Nanobody substitutions against BolA-like protein 3

The target is BolA-like protein 3 from a flatworm (Platyhelminthes), or possibly one domain of it. The binding site spans a helix, a neighboring stretch of β-sheet and nearby loops.

Target sequence: MFMPVFGKKPCNIALFARLLATVGETRLTKILAKTFVKARLIEVSDVSGGCGAMYKIRIESEDFGGMSVLSQHRAVKEALKSEIKDMHGLTISTKY

The starting binder is a 126-residue nanobody (VHH): QVQLQESGGGLVQAGGSLRLSCAASGNIDSILAMGWYRQAPGKERELVASILINDITNYADSVKGRFTISRDNAKNTVYLQMNSLKPEDTAVYYCAARIATGRVRIGPDDRNYQYWGQGTQVTVSS

Backbone model:
């Protein structure tokens, strides 16, 4: 049984896929667009070579009015709660 | 890839009505929004109406109360019901679709839409 040779997932998605969103980028973008209906910008980038392990997320939205930055980030994490369990890293940037 | 096919344009008297249809095919699961733009001769293309995946609609001020956008998800088709038509509504009407690309800007800017139909002529005579 070849169990623990490496502690890292292999990730081989070609850089040509950067002309098209990855499946993960599309999925997260759809979730965020349904949640943040007043968003002016939603940007989701897989920064793990398309593996879905690490994302940078940027949202500019009127939905954040009257919210602290911490509350804004919590709202984004709550929207993605079922997706975050499969990630190694997540960077969130929000703007009202 | 998404393909968009418009239909329903034509000639109508002022005060009349038309209903435009836009059928989407191909990779439709990635669509976040669909909308209608129009372009009259000598003018820039302008947003008429849009509908988001969550059913939020937006309208140009010039058509509010007269035009209604709607969607039939079973047929992957978006409709524009145009009532109380005026000669200034004369234009080529284009269907457009916004897809999830990992980067989405929300707003009337036509650069936010990646796929476009060929257009259908609407002519409103006085």
């Amino acid at each position: 049984m070849f169990m623990p040779v490496f502690g890292k997932k292999p990730c081989n998605i070609a850089l040509f896929a950067r002309l098209l969103a990855t499946v993960g980028e599309t999925r997260l973008t759809k979730i965020l667009a349904k949640t943040f209906v007043k968003a002016r910008l939603i940007e989701v980038s897989d920064v793990s070579g398309g593996c879905g392990a690490m994302y940078k997320i940027r949202i500019e939205s009127e939905d954040f009015g009257g919210m602290s930055v911490l509350s804004q980030h919590r709202a984004v994490k709550e929207a993605l709660k079922s997706e975050i369990k499969d990630m190694h890293g997540l960077t969130i940037s929000t703007k009202y | 890839q998404v393909q968009l096919q418009e239909s329903g344009g034509g000639l109508v008297q002022a005060g009349g009505s038309l209903r435009l249809s836009c059928a989407a095919s191909g990779n439709i699961d990635s669509i976040l929004a669909m909308g209608w733009y129009r372009q009259a001769p000598g003018k820039e293309r302008e947003l008429v109406a849009s509908i988001l995946i969550n059913d939020i609609t937006n309208y140009a001020d010039s058509v509010k109360g007269r035009f209604t956008i709607s969607r039939d998800n079973a047929k992957n088709t978006v409709y524009l019901q145009m009532n109380s038509l005026k000669p200034e509504d004369t234009a080529v009407y284009y269907c457009a679709a916004r897809i999830a690309t990992g980067r989405v800007r929300i707003g009337p800017d036509d650069r936010n839409y990646q796929y476009w139909g060929q257009g259908t002529q609407v002519t409103v005579s006085s």

Residues are numbered sequentially along each chain, not by an antibody scheme. At the start, the binder's CDR3 pairs backbone to backbone with the target strand from R40 to V44, and all three CDRs meet the helix carrying target T26, T29, K30 and K34. All structures and binding effects here are computed rather than measured, and may be mistaken. Each candidate is built on the best design so far, the incumbent, and replaces it only if predicted to bind better.

Candidate 1. L32G removes a CDR1 side chain that rests against target K30. Judged against the incumbent, it confers greatly diminished predicted binding. The variant cannot be placed reliably on the target. Glycine probably gives up nonpolar contact with the lysine's hydrocarbon stem and loosens the loop.

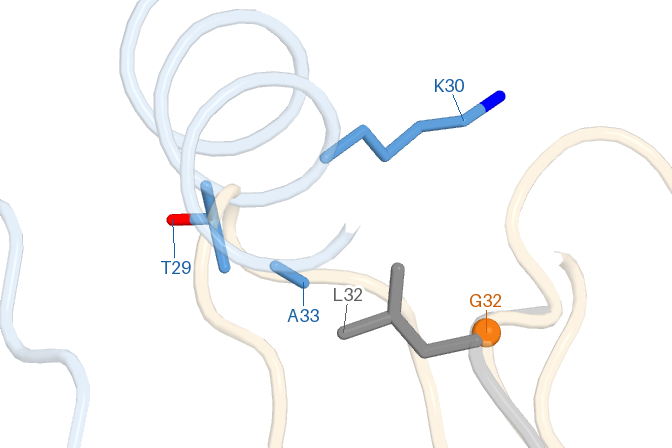
L32G laid onto the earlier design's pose, with the old side chain in gray, the new residue in orange and target T29, K30 and A33 in blue. Only one of the repeated predictions is pictured each time, with dashes for its possible hydrogen bonds; the text follows the consensus of the predictions, so the two can differ.

Candidate 2. I53D puts an acid in place of a CDR2 isoleucine that lies against target K34. In the model, this renders the binder far less sticky toward the target, and no dependable binding position emerges. Aspartate might seem a natural partner for lysine, but the useful contact is probably with the lysine's nonpolar carbons.

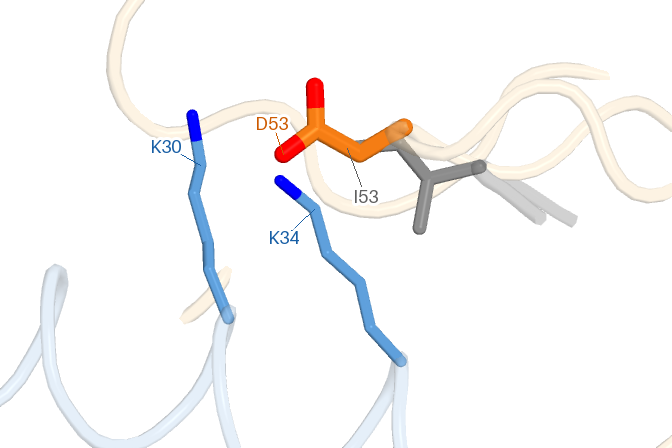
I53D with target K30 and K34.

Candidate 3. A100L enlarges a CDR3 alanine that sits against target T26 and T29. Predicted binding after the substitution is much worse than that of the incumbent. The arrangement of the complex becomes uncertain, plausibly because the loop lies too close to the helix to fit a leucine.

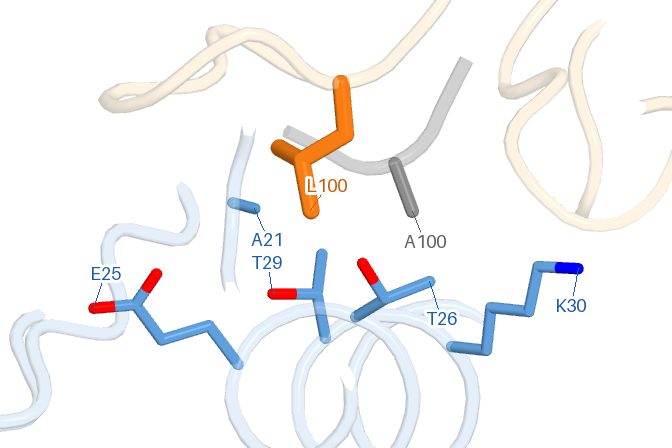
A100L with target A21, E25, T26, T29 and K30.

Candidate 4. I53S swaps the isoleucine beside target K34 for a small, neutral, polar residue. The binder bearing it is predicted to underperform the incumbent by a wide margin, and its contacts cannot be trusted. Since serine and aspartate both fare badly, lost hydrophobic bulk is a likelier cause than charge.

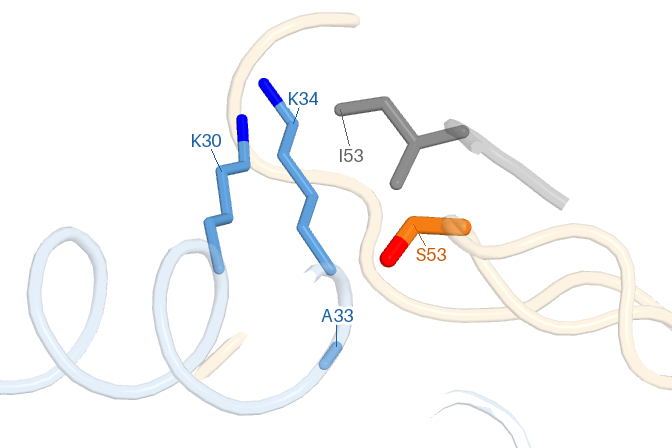
I53S with target K30, A33 and K34.

Candidate 5. V104L lengthens a CDR3 residue whose backbone hydrogen-bonds to that of target I42. Versus the incumbent, this variant is expected to be the weaker binder. It settles into no clear position. Valine's compact, β-branched shape favors strands and may support the pairing better than leucine does.

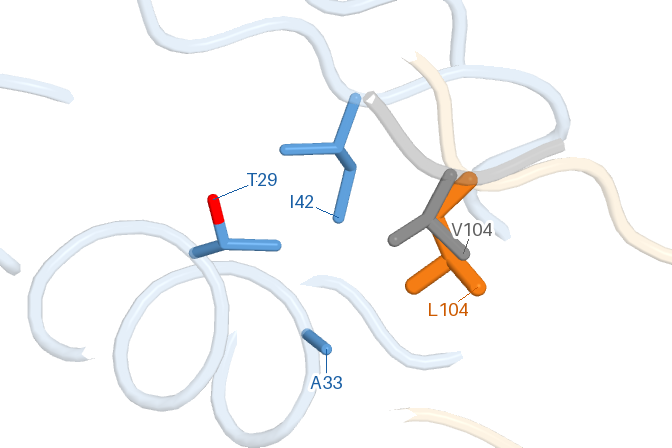
V104L with target T29, A33 and I42.

Candidate 6. D29E extends an acidic CDR1 residue that makes a backbone hydrogen bond to target K30. The computed outcome is no real change in binding, so the incumbent stays. The bond persists, as is reasonable for a contact that does not depend on side-chain length.

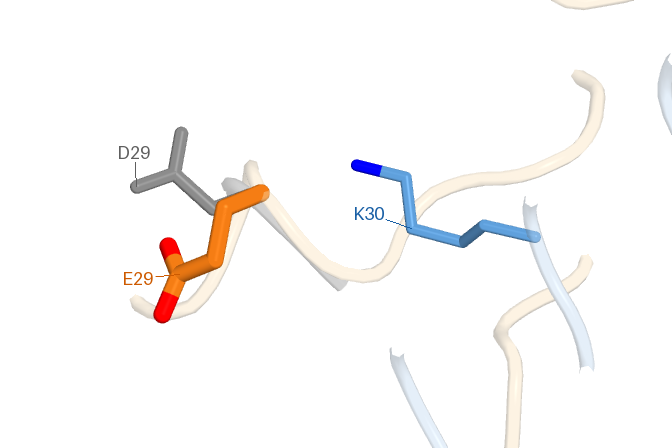
D29E with target K30.

Candidate 7. I106M changes a CDR3 residue that touches target A39 and R40 and pairs with the backbone of R40. Judged against the incumbent, it confers improved predicted binding. Methionine keeps those contacts and also reaches target I42, suggesting that a longer, flexible hydrophobe fills this spot more fully. I106M is carried forward.

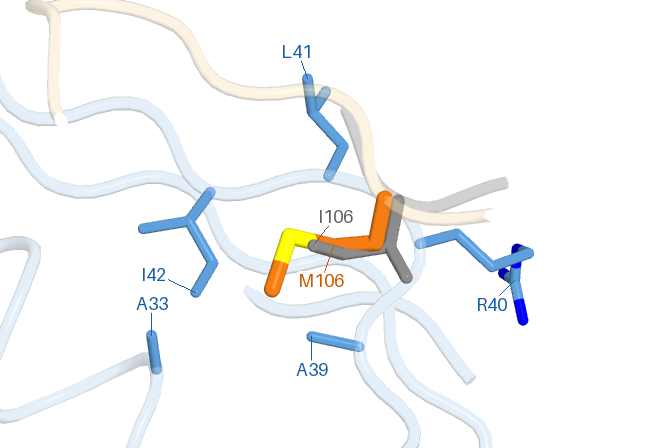
I106M with target A33, A39, R40, L41 and I42.

Candidate 8. R105K replaces a CDR3 arginine lying against target L41 while keeping the positive charge. Modelled binding afterward is better than that of the incumbent. The lysine only grazes target R40 and L41, so the contacts do not explain the gain. The incumbent now carries I106M and R105K.

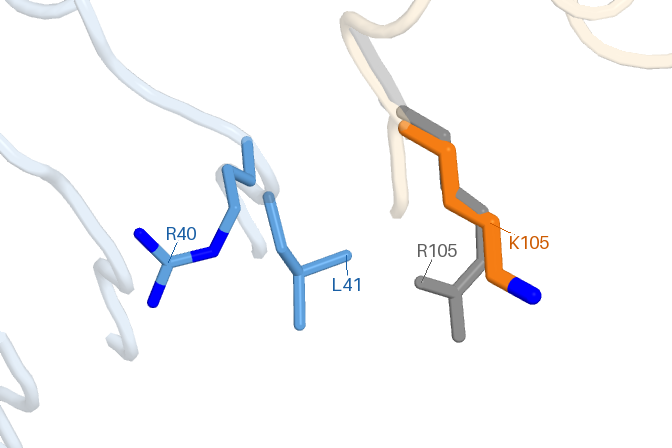
R105K with target R40 and L41.

Candidate 9. R103L removes the charge from a CDR3 residue that, in the incumbent, lies across target L41 and E43, near the likewise positive target R58. The binder bearing it is predicted to underperform the incumbent. Leucine still touches L41 and E43. Arginine's attraction to E43, a salt bridge in the starting design, may outweigh any repulsion from R58.

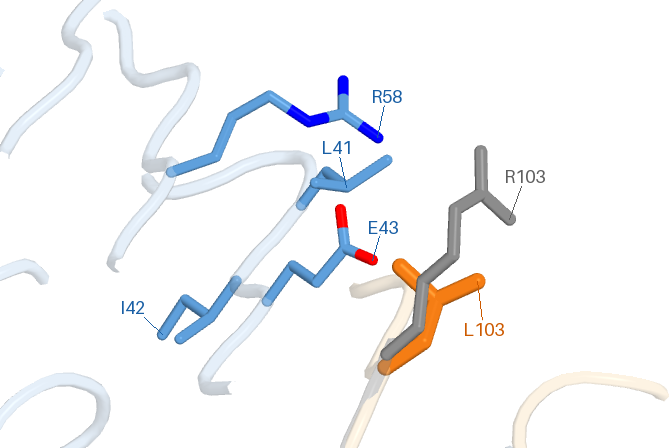
R103L with target L41, I42, E43 and R58.

Candidate 10. D29E is now made on the updated incumbent, where binder D29 still has its backbone hydrogen bond to target K30. This variant is predicted to be the weaker binder. Glutamate keeps the bond and adds a salt bridge to K30, leaving the loss unexplained by contacts. Exposed salt bridges often contribute little, and this substitution helps in neither background.

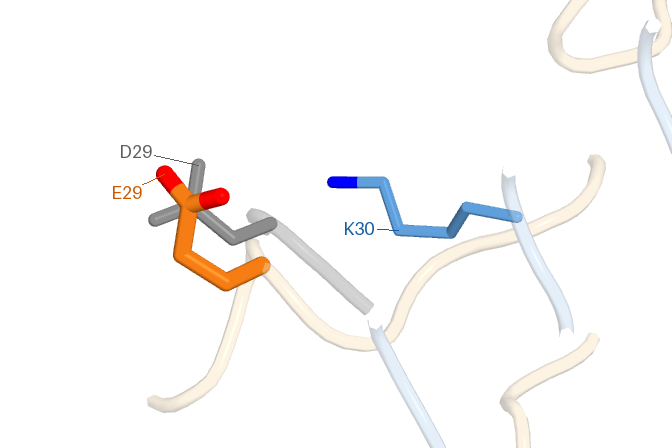
D29E with target K30.

Candidate 11. S30I puts a branched hydrophobe in place of a CDR1 serine that just brushes target T26. The computed outcome is a loss of binding. Isoleucine makes no firmer contact, and binder L32 loses the contact it has with target T29 in the incumbent. The added bulk may nudge CDR1 out of position.

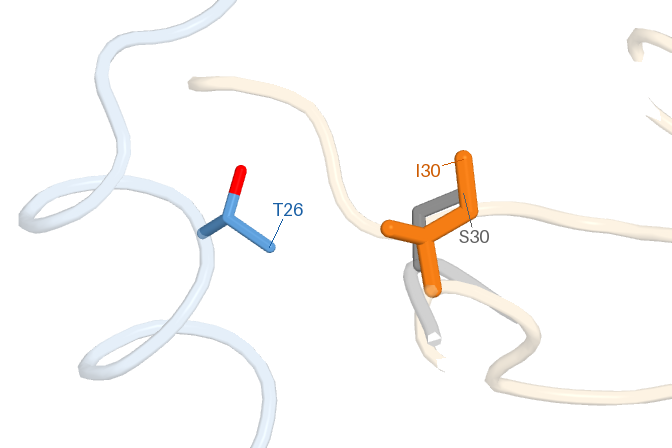
S30I with target T26.

Candidate 12. I99L alters a CDR3 residue that has no lasting contact with the target. Judged against the incumbent, it confers diminished predicted binding. Leucine does not engage the target either, so any cause is presumably indirect, perhaps a change in how the loop is supported.

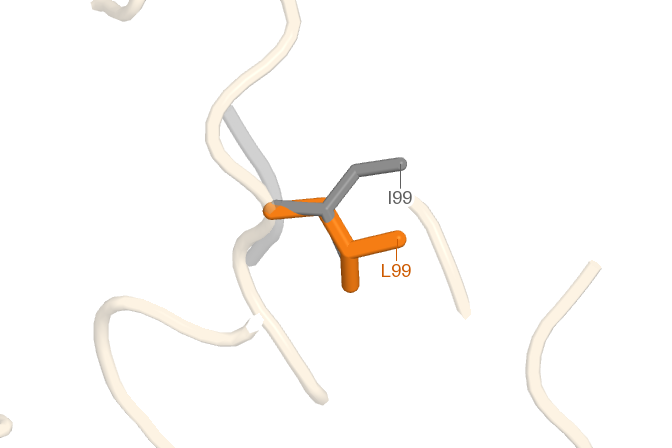
I99L, with no target residue near enough to draw.

Candidate 13. L32V shortens the CDR1 leucine, which now rests on target T29 and K30. In the model, this renders the binder much less sticky. Valine touches target K30 and A33 but not T29. Elsewhere, binder V104 gains contact with target T29, and binder M106 stops packing against target R40. Together with L32G, this suggests that leucine's reach helps seat the whole interface.

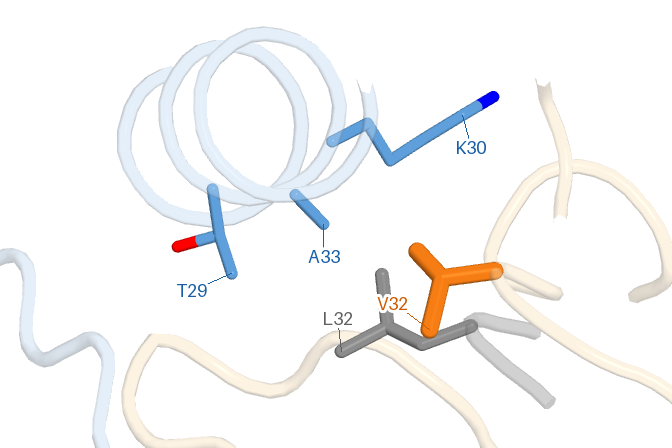
L32V with target T29, K30 and A33.

Candidate 14. R103T puts a short polar residue in place of the arginine spanning target L41 and E43. Predicted binding is far worse than that of the incumbent. Threonine retains only the E43 contact, and target T29 now touches binder V104 instead of binder L32. Losing both length and charge probably accounts for the cost.

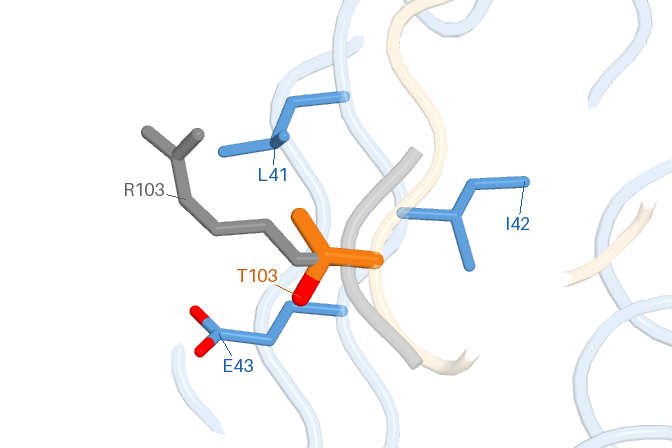
R103T with target L41, I42 and E43.

Candidate 15. A100D introduces an acid where alanine meets target T26 and T29. The binder bearing it is predicted to fall far short of the incumbent, with no credible placement on the target. As with leucine, crowding is a likely cause, and burying a charge could add to it.

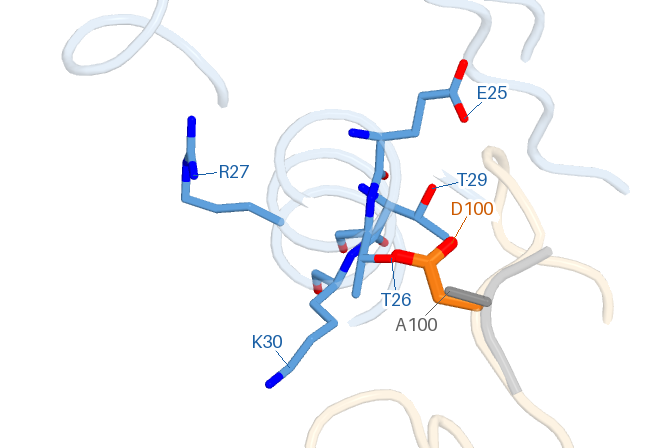
A100D laid onto the earlier design's pose, with target E25, T26, R27, T29 and K30.

Candidate 16. N54E replaces a CDR2 asparagine that leans on target K34 with a longer, acidic residue. Versus the incumbent, the variant is expected to be a much weaker binder. Glutamate forms no stable contact, despite the lysines on the target helix. The short, neutral amide may fit better or help hold the shape of CDR2.

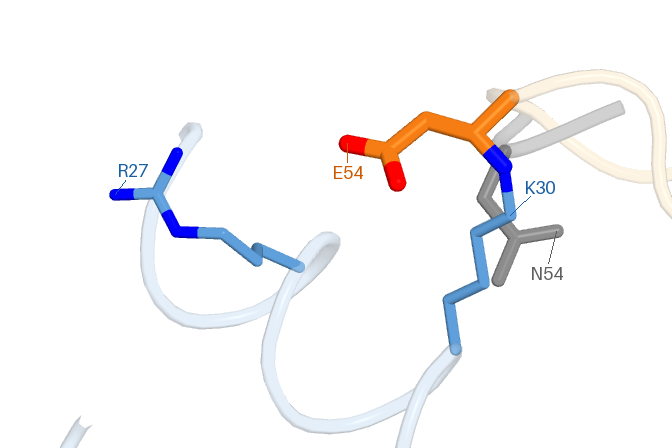
N54E with the old binder laid onto the new pose, showing target R27 and K30.

Candidate 17. R103Q offers a fairly long but neutral side chain where arginine meets target L41 and E43. The computed outcome is a large loss of binding, although glutamine keeps both contacts. Leucine, threonine and glutamine all lack the positive charge, which points to charge, or arginine's full reach, as the useful feature.

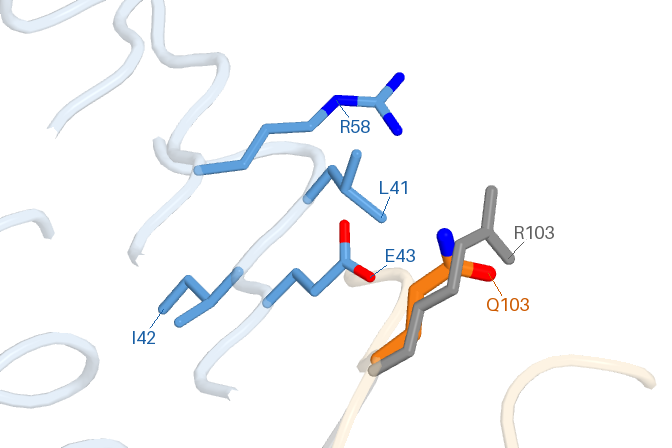
R103Q with target L41, I42, E43 and R58.

Candidate 18. V104I adds a carbon, while keeping β-branching, to the valine paired with the backbone of target I42. Judged against the incumbent, it confers sharply diminished predicted binding. Isoleucine keeps the hydrogen bond and gains contact with target T29 and I42, but binder L32 loses its hold on T29. With leucine also unfavorable, extra bulk here seems to disturb the fit.

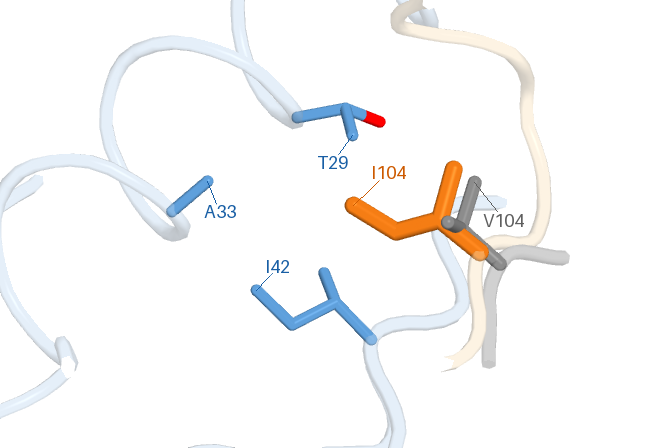
V104I with target T29, A33 and I42.

The best design overall carries I106M and R105K. It is predicted to bind far better than the start, with moderate confidence in its modelled interface.

Final sequence: QVQLQESGGGLVQAGGSLRLSCAASGNIDSILAMGWYRQAPGKERELVASILINDITNYADSVKGRFTISRDNAKNTVYLQMNSLKPEDTAVYYCAARIATGRVKMGPDDRNYQYWGQGTQVTVSS

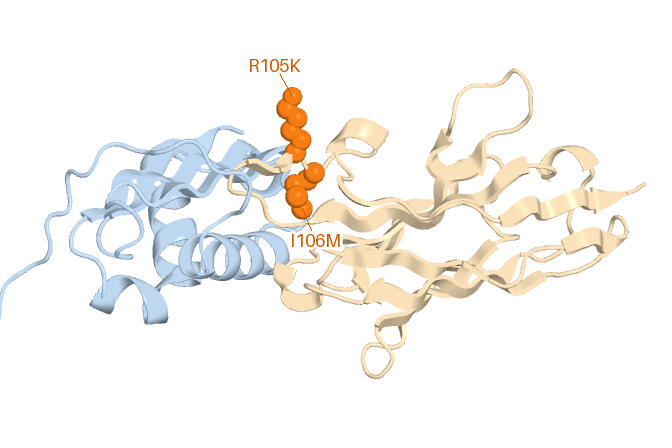
The whole final complex, with the target in pale blue, the binder in pale orange and the I106M and R105K side chains as orange spheres.

The predictions favor a binder whose CDR3 pairs with the target strand, using the backbones of binder G102, V104 and M106 to meet target V44, I42 and R40. Along this stretch of the binder they prefer a long, positive arginine at 103 beside target E43, a compact valine at 104, lysine over arginine at 105, and a flexible, hydrophobic methionine at 106.

Against the target helix, they favor a full-length leucine at binder position 32, a hydrophobic isoleucine at 53, a neutral asparagine at 54 and a small alanine at 100. Binder I56 covers target V37, though no alternative is tested. In the binder, the predictions argue against enlarging 100 or 104, shrinking 32 or 53, neutralizing 103, and adding or lengthening acids simply because target lysines are near. They also favor keeping binder S30 and I99, even though these make little or no direct contact.